Engineer: The site on large ribosomal subunit protein uL24 from Cupriavidus taiwanensis mixes lysines and glutamines with aliphatic side chains and exposed strand backbone. How does a nanobody satisfy charge, packing and hydrogen bonding together?

The target is MNKIRKGDEVIVLTGKDKGKRGTVQAVLGDKVAVQGVNIAKKHARPNPMLGTTGGVVDKVMPLHISNVALVDANGKPSRVGIKVEDGKRVRVLKTTGAVVAA

The starting nanobody, numbered sequentially, is DVQLVESGGGLVQPGGSLRLSCAASGRTVSTLNTGWFRQAPGKEREFVVAIGRSGYTEDAVSLEGRFTISRDNAKNTVYLQINSLRPEDTAVYYCASNESDYDFDWGYPEYFDYWGQGTLVTVSS

Modelled complex:
């Protein structure tokens, strides 16, 4: 059950990036890629057609979905519940009860 | 609002070359990460090549370097140069982009937010 979706704001729960927050860029099976999180450094070639100078680039790598949680209005990690309102399934944050945008 | 419009598809002979265009609006292409994907009849969409806003490029190894991506900031357009065309290159070619400040593994369509309608390339047998 994937309660985390592209566009969600999440916080990292464990590891070297614990406490970092970011927007989910992609959900790839049981992994997510979060902007600014789990970064590997790569060397980029210069491209004169584009005016880029090359150098070291930050490449975001996916991390397991269990290592992140949605962030509530208080900045705290929250589990996600599903409620039915007016015949529609909506995500809610269990810490605050707030509805998460689809 | 980023919009992408592909053009330049058509019928070509095997061994020929073709340049596809992806005209962007809403953002300058220098601020976009842009990729090309293709979908042949009856097959899943597959990765061709991408360029990050940083200049980092990735291409599908199976395509043997025959596909080259470039950007032209003055025309706000990303190009796909296709060389040594083969009948198996027949497909609808799609341009895709996102606005992220970071590079990702661009071989996955899930990373892209904006998609064009596609342009058909047919390579005669």

Analyst: Every structure and binding effect here is computed, not measured. Each mutant is compared with the reference, the best design so far.

Engineer: In the binder's CDR3, Tyr102 and Phe104 pack around target Val60, Tyr111 covers target Gln25 and Leu28, and Asp113 pairs with target Lys6. What happens to affinity with p.Tyr102Arg + p.Phe104Ile + p.Tyr111Phe + p.Asp113Tyr?

Analyst: Predicted affinity falls sharply, with no reliable pose. Removing rings and a salt bridge together may be too much.

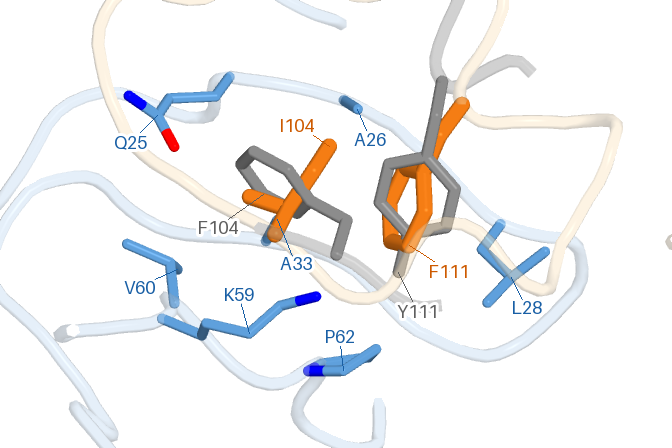
Binder p.Tyr111Phe and p.Phe104Ile near target Gln25, Leu28 and Val60, with old side chains gray, new ones orange and target residues blue. Dashes in these pictures mark polar contacts in a single prediction; the text goes by what most predictions agree on, which may be fewer bonds.

Engineer: Suppose I introduce p.Arg53Gly + p.Ser100Glu + p.Asp105Val + p.Tyr111Thr. Of these, only Tyr111 has substantial contacts. What happens to binding?

Analyst: Predicted binding decreases greatly. The binding geometry is uncertain, so no single substitution can be blamed.

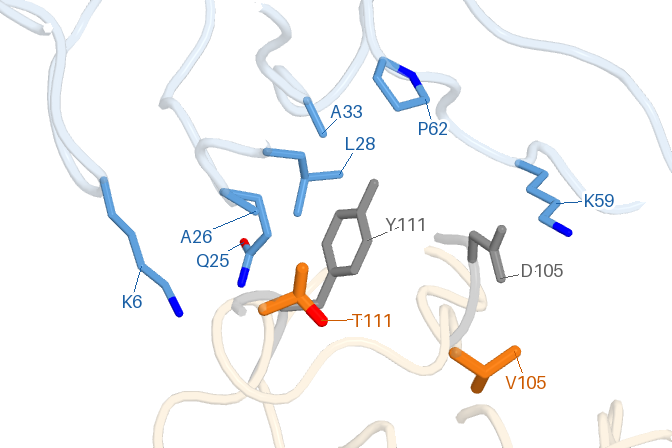
Binder p.Tyr111Thr and p.Asp105Val near target Leu28 and Lys59, overlaid on the reference pose.

Engineer: Binder Thr57 grazes target Arg45, and Asp101 has no steady partner. Does p.Thr57Gln + p.Asp101Arg gain or lose affinity?

Analyst: It gains predicted affinity and becomes the reference. Gln57 brushes target Leu50, binder Ile51 leaves that leucine, and Arg101 finds no lasting partner. These contacts don't explain the gain.

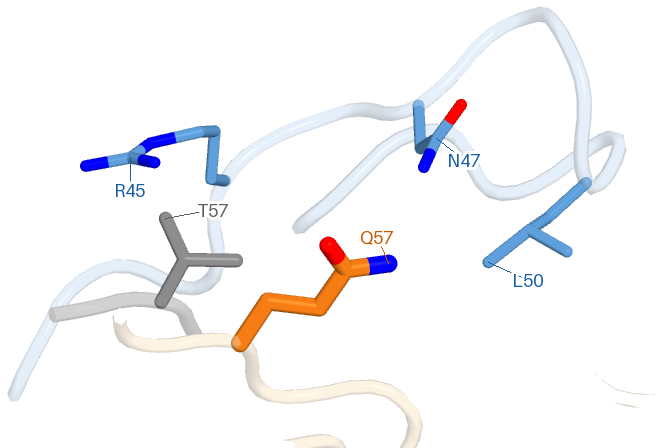
Binder p.Thr57Gln near target Arg45, Asn47 and Leu50.

Engineer: Binder Tyr56 packs against target Ala44, Val57 and Lys59, hydrogen bonding to the lysine. Can p.Tyr56Glu + p.Gln57Gly + p.Ser100His + p.Asp105Gln, otherwise peripheral, be regarded as beneficial?

Analyst: No, it is predicted to be strongly detrimental, with no dependable pose. Lost ring packing may contribute.

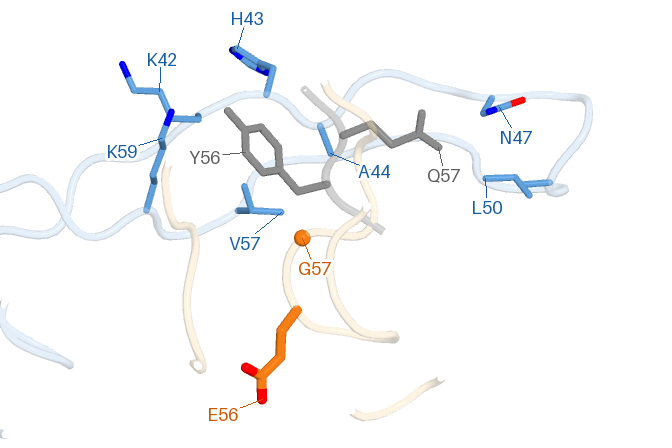
Binder p.Tyr56Glu and p.Gln57Gly near target Ala44, Val57 and Lys59, overlaid on the reference pose.

Engineer: Binder Phe104 lies on target Gln25, Ala33, Gln35 and Val60, and Tyr108 on target Leu28. Describe the effect of p.Asp59Ser + p.Phe104Leu + p.Asp105Ser + p.Tyr108Trp, where both aspartates contribute little contact.

Analyst: Predicted affinity falls steeply, and placement is uncertain. Leucine and tryptophan keep nonpolar character, so shape may matter, though the lost charges could too.

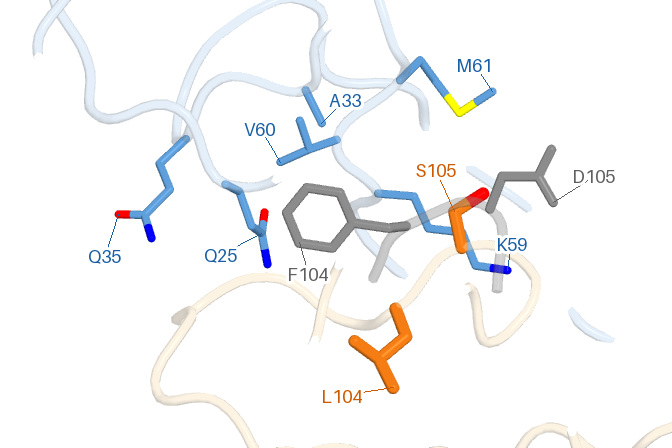
Binder p.Phe104Leu and p.Asp105Ser near target Ala33, Lys59 and Val60.

Engineer: Binder Glu58 forms a salt bridge with target Lys59, and Asp103 pairs backbones with target Val60. Explain how p.Glu58Arg + p.Asp103Glu + p.Phe104Tyr + p.Tyr111Val, which also alters the rings beside target Gln25, compares with the reference.

Analyst: It gains predicted affinity and is carried forward. Arg58 loses the salt bridge, while Val111 gives up packing but keeps the backbone hydrogen bond to target Gln25. Glu103 packs on target Val57 and Lys59 and pairs backbones with target Asp58 and Val60. Tyr104 stays on the same patch. Extended strand pairing may outweigh the losses.

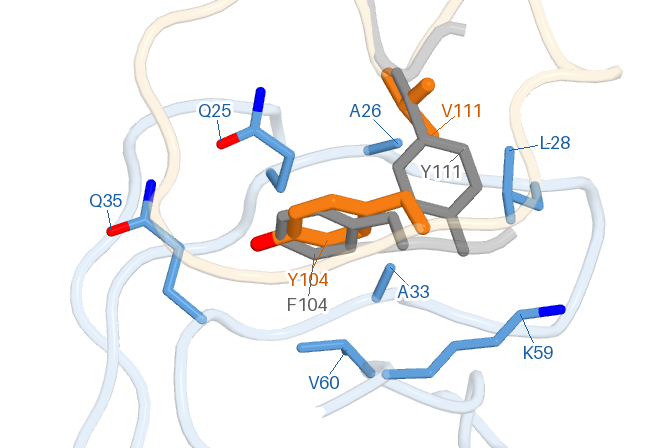
Binder p.Phe104Tyr and p.Tyr111Val near target Gln25, Ala33 and Val60.

Engineer: Binder Ile51 and Arg58 now lack steady partners. What happens with p.Ile51Val + p.Arg58Glu + p.Glu103Asp + p.Tyr104Phe, which also revisits the residues beside target Val60?

Analyst: Predicted affinity rises, making this the reference. Val51 packs on target Leu50, Glu58 regains target Lys59, Asp103 keeps the extended pairing, and Phe104 holds its patch. Restored charge complementarity plausibly helps. With the reversions, the net change across these two mutants is p.Ile51Val + p.Tyr111Val.

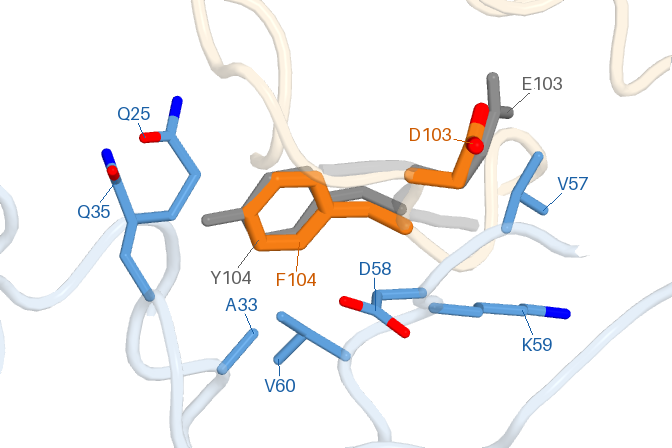
Binder p.Tyr104Phe and p.Glu103Asp near target Asp58, Lys59 and Val60.

Engineer: Binder Tyr102 packs against target Gln35, Gly36, Ile39, Asp58 and Val60, and Phe112's backbone bonds to target Lys6. Suppose I introduce p.Ser100Asn + p.Tyr102Phe + p.Asp105Glu + p.Phe112Leu, touching marginal positions too.

Analyst: Predicted binding decreases greatly, without a trustworthy pose. Individually modest changes may together disturb the loop's shape.

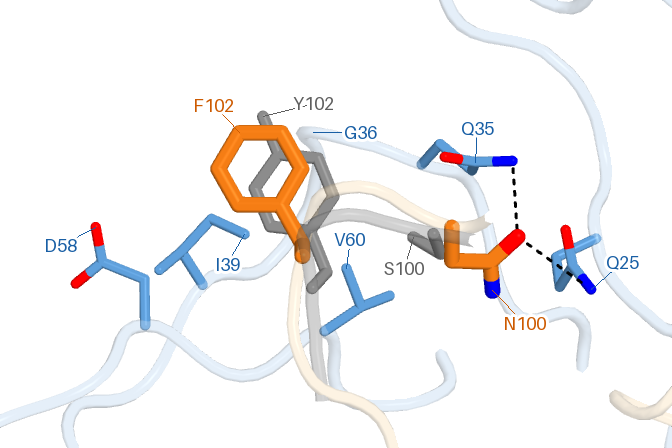
Binder p.Tyr102Phe and p.Ser100Asn near target Gln35, Ile39 and Val60.

Engineer: Binder Asp103 and Val111 hydrogen bond mainly through backbone, and Asp103 rests on target Lys59. Does p.Asp103Tyr + p.Val111Ile gain or lose?

Analyst: It loses predicted affinity. The backbone bonds survive, Tyr103 adds packing on target Val57, and Ile111 on target Gln25 and Ala26. Extra contact evidently isn't enough; losing an acid beside the lysine may cost something.

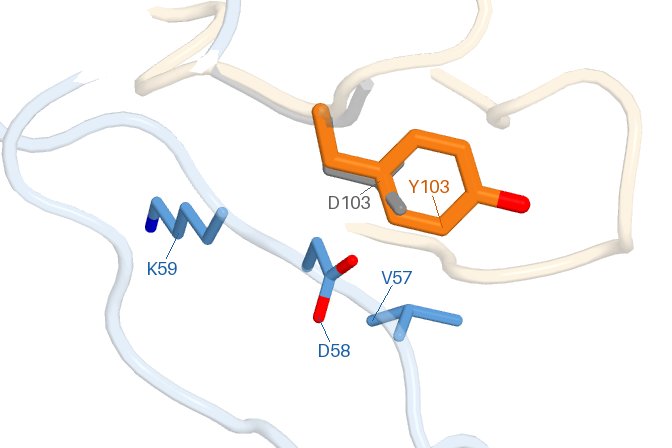
Binder p.Asp103Tyr near target Val57, Asp58 and Lys59.

Engineer: Binder Ser54 is marginal, Tyr102 packs broadly, and Glu110 and Asp113 engage target Lys6. Is p.Ser54Met + p.Tyr102Thr + p.Glu110Tyr + p.Asp113Glu beneficial?

Analyst: No, it is predicted to be very detrimental, and the pose is unresolved. Threonine probably cannot cover the tyrosine's patch, though other changes accompany it.

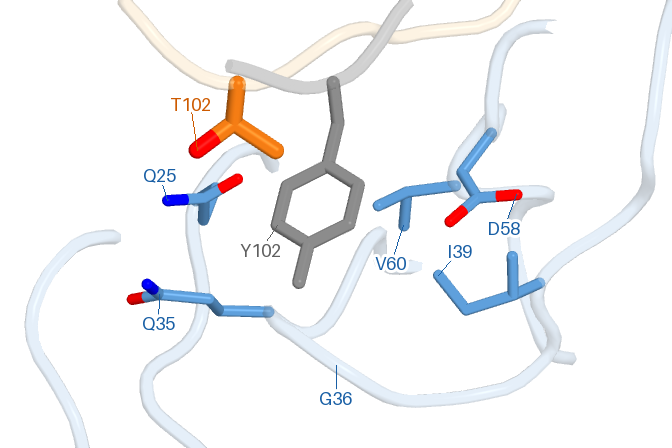
Binder p.Tyr102Thr near target Gln35, Ile39 and Val60.

Engineer: Describe p.Arg53Gln + p.Gly55Ser + p.Tyr102Asn + p.Phe104Asn. The CDR2 residues skim target Thr52, while the rings flank target Val60.

Analyst: Predicted affinity falls sharply, leaving no convincing pose. Small polar amides are likely poor partners for that valine.

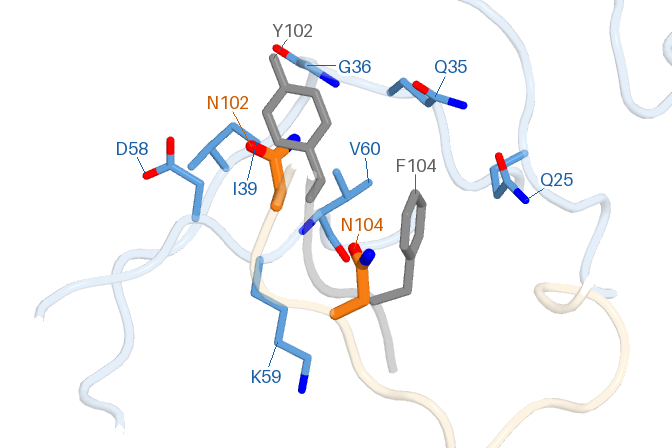
Binder p.Phe104Asn and p.Tyr102Asn near target Ile39 and Val60, overlaid on the reference pose.

Engineer: Explain how p.Asp103Glu + p.Val111Gln compares, at the positions bonded to target Asp58, Val60 and Gln25.

Analyst: It loses predicted affinity, although those bonds persist and Glu103 packs more widely. The contacts don't explain it. Glu103 also appears in an earlier improvement, so Gln111 or context may matter.

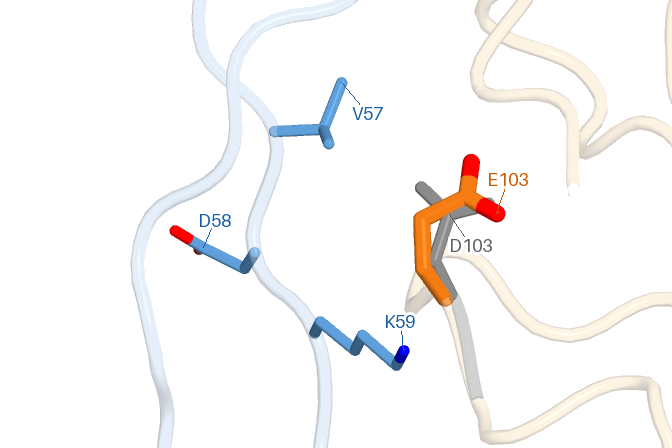
Binder p.Asp103Glu near target Val57, Asp58 and Lys59.

Engineer: Binder Tyr56 now lies across target Lys42, Val57 and Lys59, and Asp113 bonds to target Lys6 and Gln25. What happens with p.Tyr56Asp + p.Asp113Gln?

Analyst: Predicted affinity falls. Asp56 forms a salt bridge with target Lys42 but abandons target Val57 and Lys59, while Gln113 only grazes its partners. The new ion pair apparently cannot repay those losses.

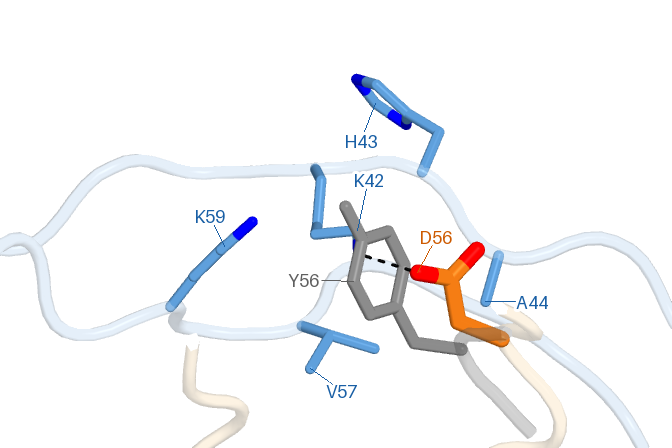
Binder p.Tyr56Asp near target Lys42, Val57 and Lys59.

Engineer: Suppose I introduce p.Ser54Pro + p.Tyr56Asn + p.Gln57Val + p.Asp113Ser, changing those same anchors plus lightly touching CDR2 residues.

Analyst: Predicted binding decreases. Asn56 and Ser113 make only glancing contact, and binder Val51, Ser70 and Arg71 lose interactions at target Met49 and Leu50. Both ends of the interface seem to loosen.

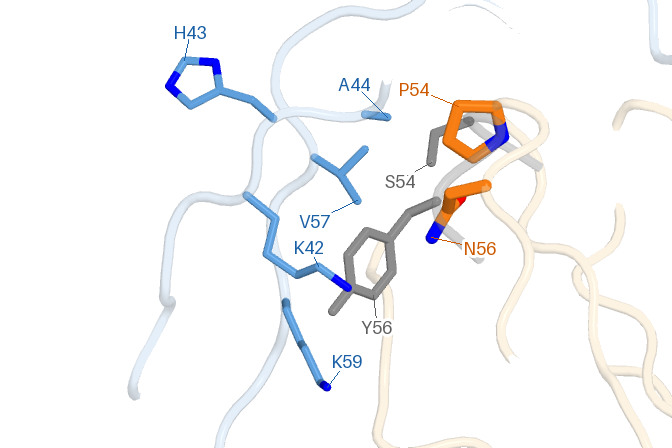
Binder p.Tyr56Asn and p.Ser54Pro near target Lys42, Ala44 and Val57.

Engineer: Binder Glu58 and Asp103 meet target Lys59, Phe104 covers target Val60, and Tyr108 target Leu28. Does p.Glu58Tyr + p.Asp103Val + p.Phe104Asn + p.Tyr108Val gain or lose?

Analyst: It loses much predicted affinity and has no credible pose. Stripping acids and rings together probably undermines both charge pairing and packing.

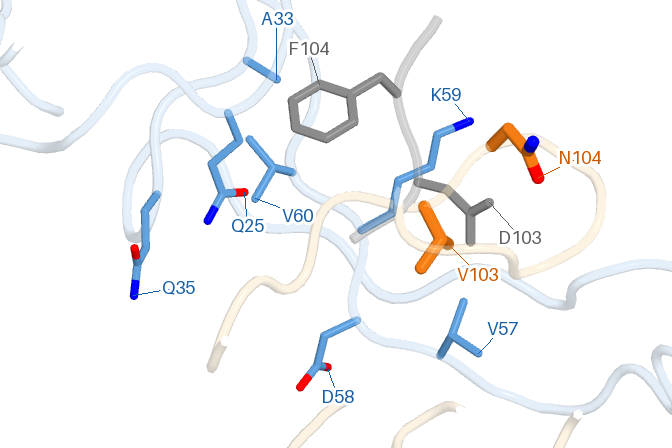
Binder p.Asp103Val and p.Phe104Asn near target Ala33, Lys59 and Val60.

Engineer: Is p.Ser54Ala + p.Phe104Arg + p.Asp105Glu + p.Tyr108Leu beneficial? It replaces those same rings and some fringe residues.

Analyst: No, it is predicted to be highly detrimental, with uncertain docking. Arginine may sit badly on the nonpolar patch of target Ala33 and Val60.

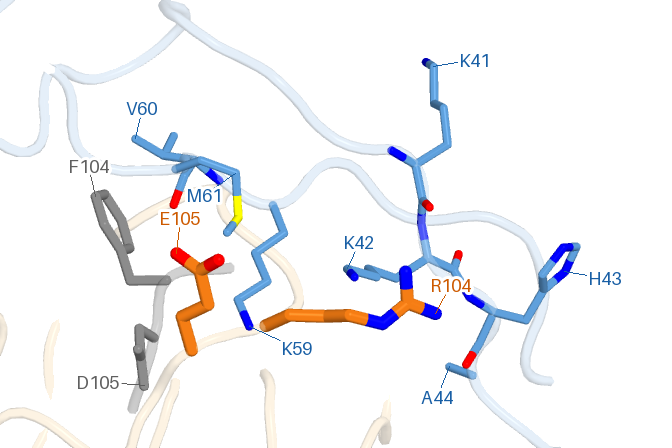
Binder p.Phe104Arg and p.Asp105Glu near target Lys59 and Val60, overlaid on the reference pose.

Engineer: Describe p.Arg53Asp + p.Asn98Phe + p.Phe104Pro + p.Tyr108Ile. Besides the rings, binder Arg53 and Asn98 just reach target Thr52 and Gln25, respectively.

Analyst: Predicted affinity falls steeply, with no settled pose. Proline removes an aromatic surface and could distort the neighboring backbone pairing.

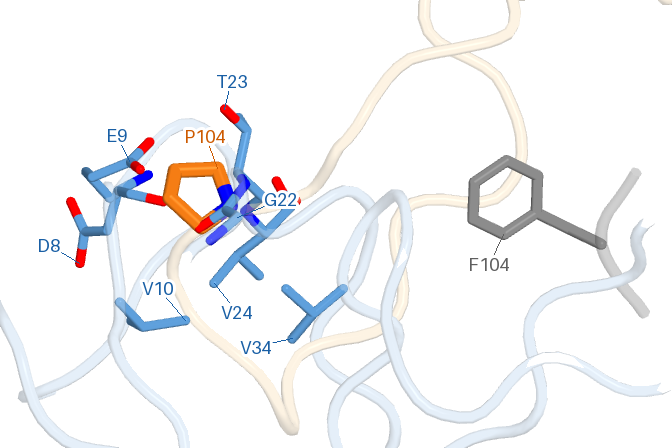
Binder p.Phe104Pro with target Val10, Val24 and Val34, overlaid on the reference pose.

Engineer: Which design is best overall?

Analyst: The one carrying p.Ile51Val + p.Thr57Gln + p.Asp101Arg + p.Tyr111Val. It has a confidently modelled interface and is predicted to bind far better than the start.

Its sequence is DVQLVESGGGLVQPGGSLRLSCAASGRTVSTLNTGWFRQAPGKEREFVVAVGRSGYQEDAVSLEGRFTISRDNAKNTVYLQINSLRPEDTAVYYCASNESRYDFDWGYPEVFDYWGQGTLVTVSS

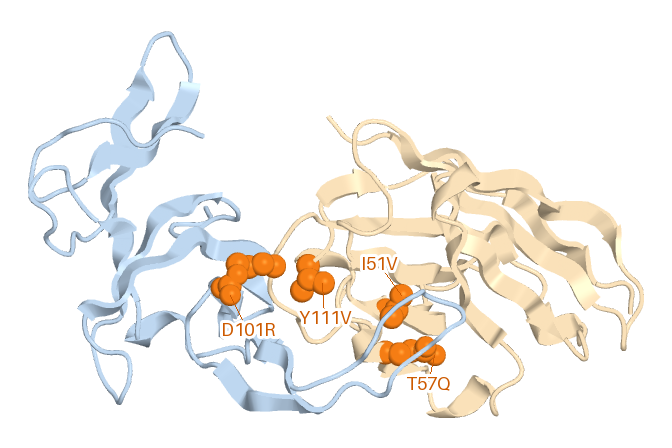
The final complex, with target pale blue, binder pale orange and side chains differing from the start as orange spheres.

Engineer: What does this target want from a binder?

Analyst: The predictions favor a CDR3 that pairs its backbone at 103 with target Asp58 and Val60, flanked by Tyr102 and an aromatic at 104, with Tyr108 on target Leu28. Small valine suffices at 111, where the backbone supplies the bond. They favor acids at binder 58 and 113 for target Lys59 and Lys6, though the former can be lost in an improving combination. Binder Tyr56 covers target Val57 and the neighboring lysines, while Val51 and framework residues 68, 70 and 71 hold the target's Met49 and Leu50 loop.

They disfavor mutants that replace Tyr56, Tyr102, Tyr108 or Asp113, or remove the ring at 104, and added contact alone is no guarantee. Because substitutions always come in groups, these preferences remain inferences.